# Side-chain replacements in a minibinder against a cichlid CARD protein

The target is a CARD domain-containing protein from the cichlid subfamily Pseudocrenilabrinae, and the sequence used here may be just one domain of it.

Target: ALSEKPKKKENKQKAKKKGQKHFVDEHRSKLIQRVSNIAPILDDLLQKDFIDEEVYADIRAHKTPQEKMRNLLSHIVKDGDTSKEAFYQVLRKHQKMLIENLIQNSTK

Starting binder, 64 residues: SDAEALVMAALLIYFRARKIARRLERRLEKSGDGRERAIMEATIRRNLRIMRPSEDYLERARAQ

Predicted complex (target, then binder):
């Protein structure tokens, strides 16, 4: 069978060490800088119960995408690793090309 | 992929259960019966821990 893995090798994940490098932590600055259309991400997170209505409203109160993402990341990181993974999965659905680009650049 | 679908399903189940648990804990806080409340809160928290996808499980799914 022809297995076409979009990503063949994960260089730095053999064993996670303390100091944690979840994708969301590793790429925080790029996510803030590069995600411009955050509304569908926020709506999806709320629909899936990955954030609650209080968090959703708090994020929407900010005016710029950068502040919205900064606030969202603050909530996600404080909520823990399971929330980081949930957020990552939603990002992969809505920002596929950005996420693929960030993964590719991490291996350089 | 199948692994990605399983991860999403596990996350959906966990966070829905967490939402319910948080709502239940708020109601128990108002009940006034501290002994029964403590027992039920401990049971709720234990069940949530069992339902949480492990980091190892999530890591393997991402590495697929």
């Amino acid at each position: 069978a022809l297995s076409e893995k979009p990503k063949k090798k994960e260089n730095k994940q053999k064993a996670k060490k303390k100091g944690q490098k979840h994708f969301v932590d590793e790429h925080r600055s790029k996510l803030i800088q590069r995600v411009s259309n955050i509304a569908p991400i926020l709506d999806d997170l709320l629909q899936k119960d990955f954030i609650d209505e209080e968090v959703y409203a708090d994020i929407r109160a900010h005016k710029t995408p950068q502040e919205k993402m900064r606030n969202l990341l603050s909530h996600i990181v404080k909520d823990g690793d399971t929330s980081k993974e949930a957020f990552y999965q939603v990002l992969r659905k809505h920002q596929k090309m950005l996420i693929e680009n960030l993964i590719q650049n991490s291996t350089k | 992929s199948d692994a990605e679908a399983l991860v999403m399903a596990a996350l959906l189940i966990y966070f829905r259960a967490r939402k319910i648990a948080r709502r239940l804990e708020r109601r128990l806080e108002k009940s006034g019966d501290g002994r029964e409340r403590a027992i039920m809160e401990a049971t709720i928290r234990r069940n949530l821990r069992i339902m949480r996808p492990s980091e190892d499980y999530l890591e393997r799914a991402r590495a697929q």

The site centres on the target's loop residue F50 and a helical stretch carrying T82, A86 and Q89, bordered by charged residues including K48, D49, D79, E85 and R92. Effects on binding are predicted here, as are the structures, and none of it is a laboratory result. Each design is made from, and compared with, the best so far, which I call the baseline.

## 1. A5->E and E59->D

Binder A5, in helix 1, has no steady target contact, while E59, in helix 2, only grazes target Q13 and K16. The design ranks about level with the baseline and is not kept. E5 finds no partner and D59 just brushes target K17, so both positions look peripheral.

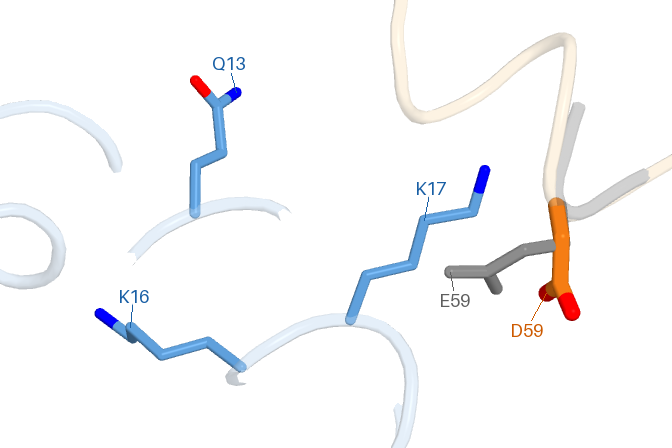
E59->D near target Q13, K16 and K17, with the old side chain gray, the new one orange and target residues blue. Only one of the repeated predictions is pictured each time, with dashes for its possible hydrogen bonds; the text goes by what most predictions agree on, which may be fewer bonds.

## 2. R62->K and A63->H

In helix 2, R62 lies against target E85 and Y88 and forms a salt bridge with E85; A63 has no lasting contact. Predicted affinity is essentially unchanged, so the baseline stays. K62 loses Y88 but keeps its packing and bridge with E85, which may be enough. H63 does not engage the target.

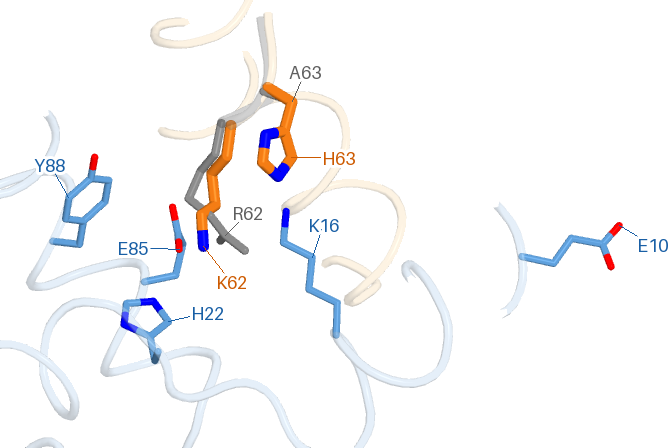
R62->K and A63->H, with target H22, E85 and Y88 among the residues shown.

## 3. E59->D

This time E59, with its faint touch on target Q13 and K16, is replaced alone. The prediction is roughly a tie, and the baseline stands. The shorter aspartate makes no steady contact, suggesting that those touches contribute little.

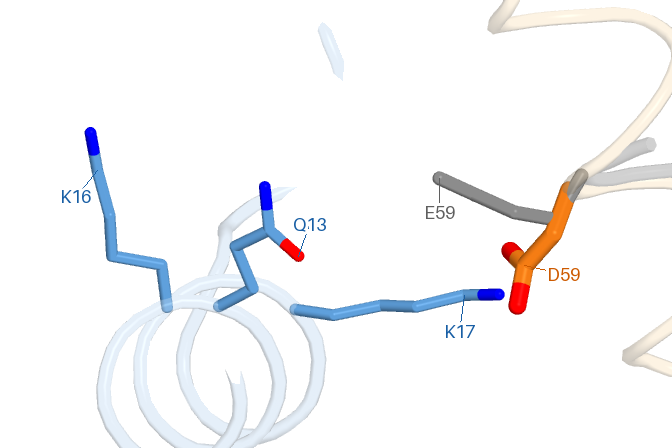
E59->D beside target Q13, K16 and K17.

## 4. R16->Y

Binder R16, in helix 1, forms a salt bridge with target D49. The design ranks about the same and is set aside. Tyrosine barely reaches D49, but the lost bridge may be dispensable because binder K19 pairs with the same aspartate.

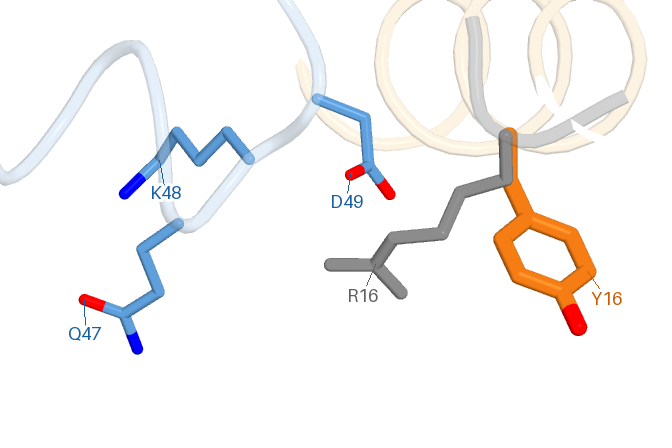
R16->Y with target Q47, K48 and D49.

## 5. L12->D and E59->D

L12, in helix 1, rests on target K48 and F50, and E59 skims target Q13 and K16. Predicted affinity is lower, so both replacements are dropped. D12 holds no steady contact, D59 grazes target K17, and binder R18 gains a hydrogen bond to the F50 backbone. Since E59->D alone is neutral, the likely cause is putting a short, charged side chain where leucine covers a nonpolar surface.

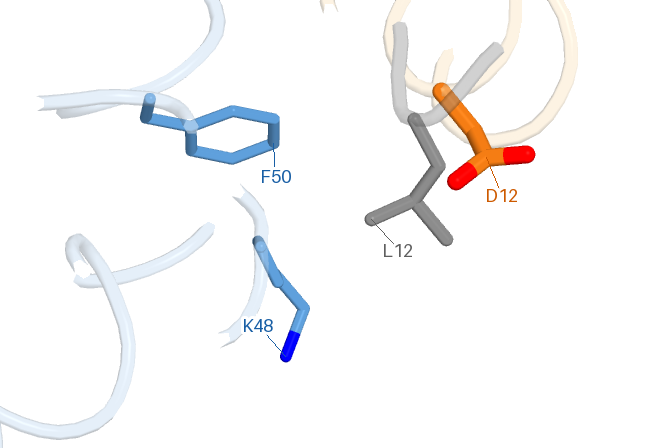
L12->D next to target K48 and F50.

## 6. F15->H

From helix 1, F15 packs against target D49, F50, T82, S83 and A86. This design comes out far behind in the prediction and is discarded. H15 still meets F50 and hydrogen-bonds to the D49 backbone, but loses the other three residues, and the binder shifts. Histidine is probably too small and polar to span the target's loop and helix as phenylalanine does.

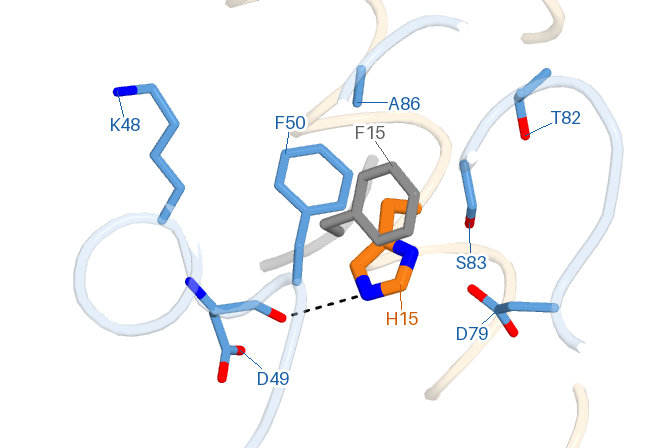
F15->H among target residues including D49, F50, T82, S83 and A86.

## 7. L11->A and K19->Q

Both sit in helix 1, where L11 contacts target F50, E85 and A86, and K19 pairs with target D49. The design ranks far worse, leaving the baseline in place. No binding arrangement is predicted with confidence, so the new contacts are unknown. Lost hydrophobic bulk, lost charge pairing or both could be responsible.

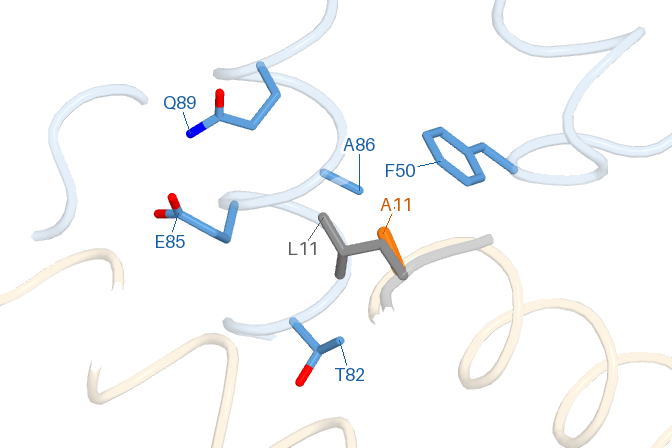
L11->A with target F50, T82, E85, A86 and Q89.

## 8. M40->A

M40, in helix 2, makes no regular contact with the target. Predicted affinity hardly moves, and methionine stays. Alanine makes no contact either, as fits a position outside the interface.

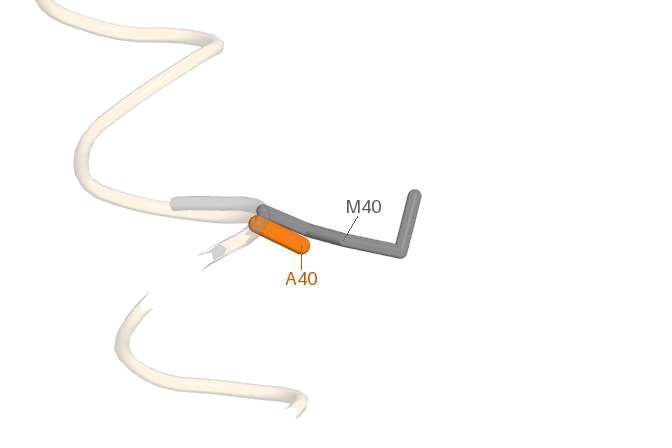
M40->A, with the old binder laid onto the new pose and no target residue close enough to draw.

## 9. R22->M

R22, in helix 1, forms a salt bridge with target D79. The design comes out about even in the prediction and is not adopted. M22 has no steady partner, but binder R18 also pairs with D79, which may cover the loss.

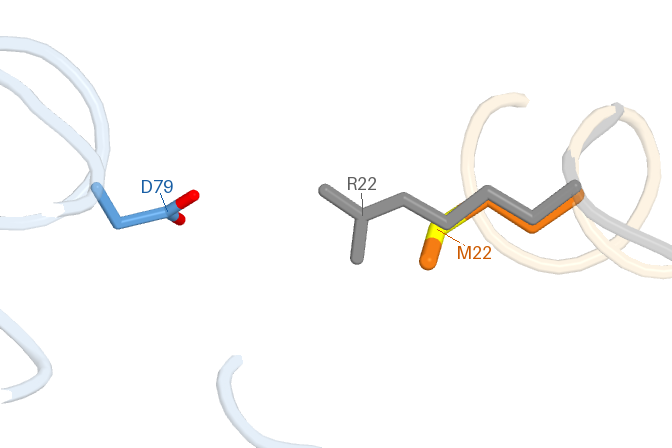
R22->M near target D79.

## 10. L11->F and R62->K

Binder L11 touches target F50, E85 and A86, while R62 contacts target Y88 and bridges to E85. The ranking is much the same, so the baseline holds. The binder shifts, with F11 keeping leucine's contacts and adding target T82 and Q89; K62 retains only E85. There seems to be room for a larger hydrophobe at position 11, though with no evident benefit.

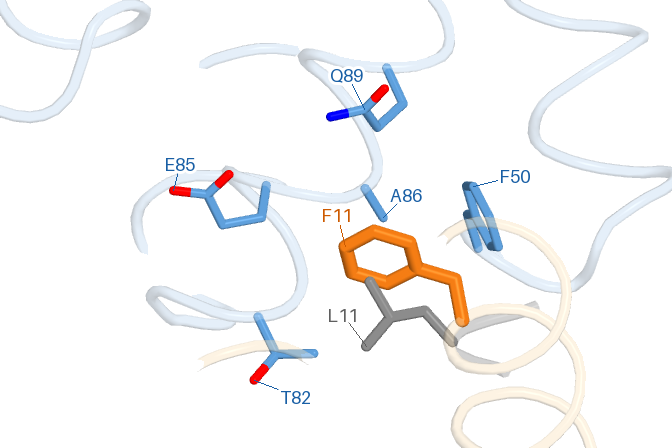
L11->F with target F50, T82, E85, A86 and Q89, the old binder superimposed on the new pose.

## 11. E29->K

E29, farther along helix 1, has no steady target contact. Predicted affinity is higher, and this becomes the baseline. K29 has no steady contact either, but the binder shifts: L11 gains target Q89, and R16 loses its bridge to target D49. The charge reversal may act indirectly, as the contacts do not clearly explain the gain.

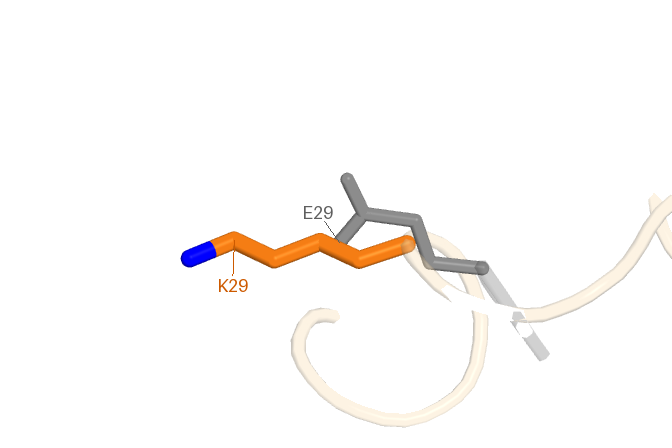
E29->K, with the old binder laid onto the new pose and no target residue within drawing range.

## 12. Y14->F and L24->A

In helix 1 of the K29 baseline, Y14 leans on target T82 and L24 has no lasting target contact. The design ranks better, and both replacements carry forward. F14 still packs against T82, A24 stays off the target, and binder E55 gains a hydrogen bond to T82. Removing the hydroxyl may suit a partly buried ring, but neither replacement is tested alone, so the credit cannot be assigned.

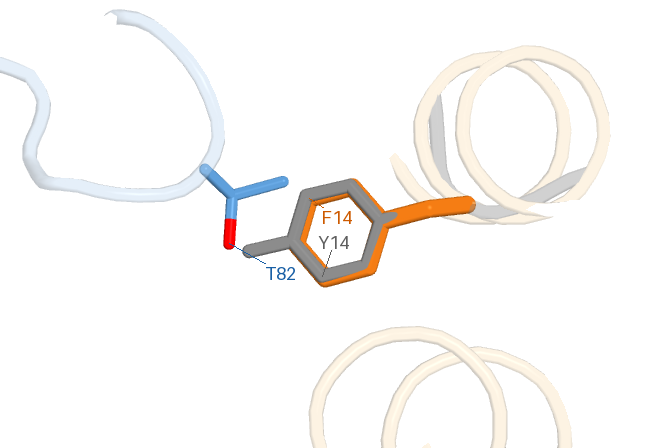
Y14->F against target T82.

## 13. F15->Y and R18->Y

Binder F15 sits among target D49, F50, T82, S83 and A86, and R18, a helical turn away, bridges to target D79. Predicted affinity is far lower, and neither replacement is kept. The binder can no longer be placed reliably. A hydroxyl may fit poorly at position 15, in line with the histidine result, but losing the R18 bridge could matter too.

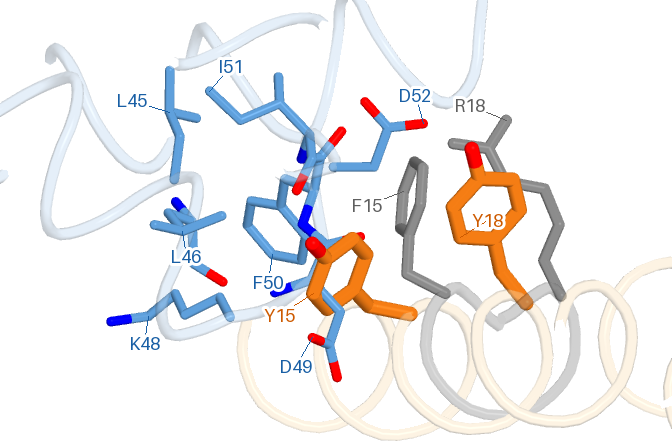
F15->Y and R18->Y laid onto the earlier design's pose, near target residues including K48, D49 and F50.

## 14. E25->D and M40->L

Neither E25 in helix 1 nor M40 in helix 2 steadily touches the target. The design ranks alongside the baseline, which is retained. L40 remains out of contact, while D25 meets target L2, near the chain's start and apparently of little value.

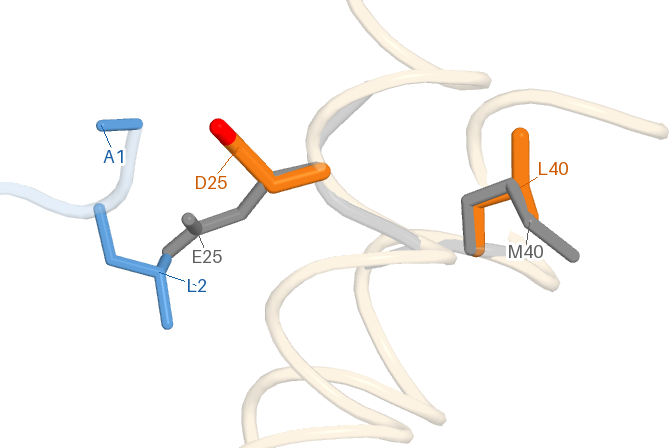
E25->D and M40->L with target A1 and L2, the old binder overlaid on the new pose.

## 15. E4->D and A5->E

Early in helix 1, E4 forms a salt bridge with target R92, while A5 has no partner. The prediction shows no real change, so the baseline stays. D4 keeps the bridge and E5 makes no steady contact, suggesting that either acid can serve at position 4.

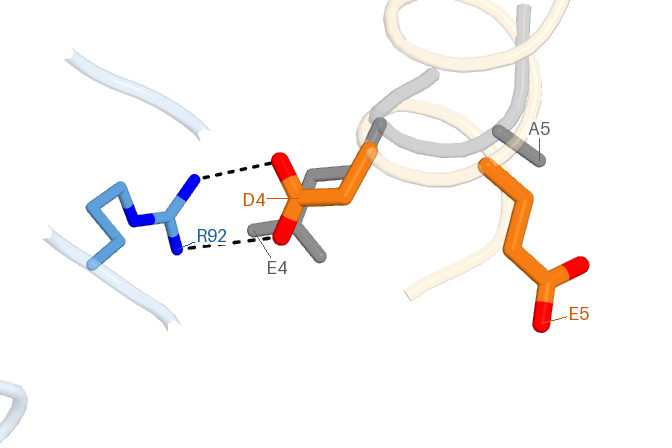
E4->D and A5->E near target R92.

## 16. E4->D and E59->D

Binder E4 pairs with target R92, and E59 has no steady contact in this baseline. Predicted affinity is about the same, and the pair is not carried forward. D4 again reaches R92 while D59 stays unengaged, so preserving the charges probably preserves what these positions offer.

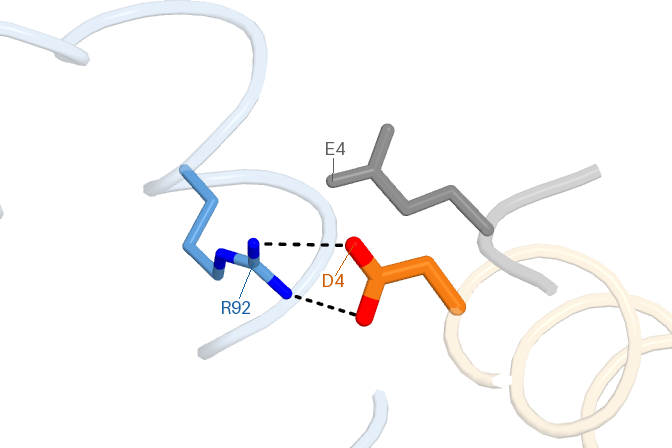
E4->D beside target R92.

## The best design and what the predictions favor

The best is design 12, which carries Y14->F, L24->A and E29->K. It ranks far better than the start, and its interface is predicted with confidence.

Final binder: SDAEALVMAALLIFFRARKIARRAERRLKKSGDGRERAIMEATIRRNLRIMRPSEDYLERARAQ

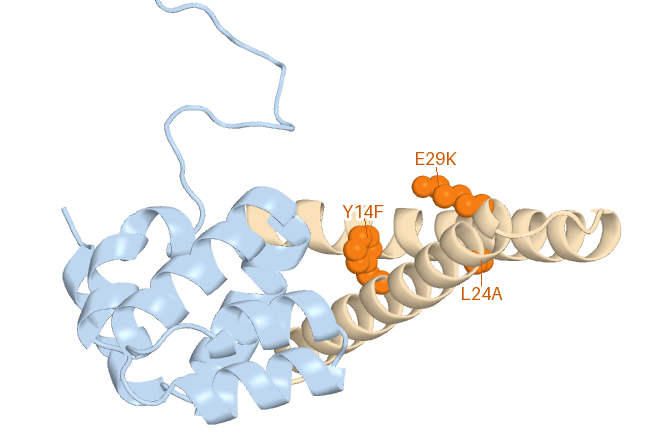
The final complex, with the target pale blue, the binder pale orange and side chains that differ from the start as orange spheres.

The predictions favor a hydrophobic face on binder helix 1, with M8, L11, L12 and F15 gathered around target F50. Phenylalanine is the preferred residue of those tried at 15, and leucine beats aspartate at 12. Position 11 accepts leucine or phenylalanine, and F14 covers target T82.

Around that face, binder E4 pairs with target R92, K19 with D49, and R18 and R22 with D79. Either acid works at 4, and the bridges from R16 and R22 are individually dispensable in the starting design. Off the interface, the predictions favor K29, for unclear reasons, and A24 in combination with F14.

They disfavor histidine at 15 and aspartate at 12, as well as the pairs L11->A with K19->Q and F15->Y with R18->Y. Because those pairs are never separated, the cautious choice is to keep the central face bulky and nonpolar, and positions 18 and 19 positively charged.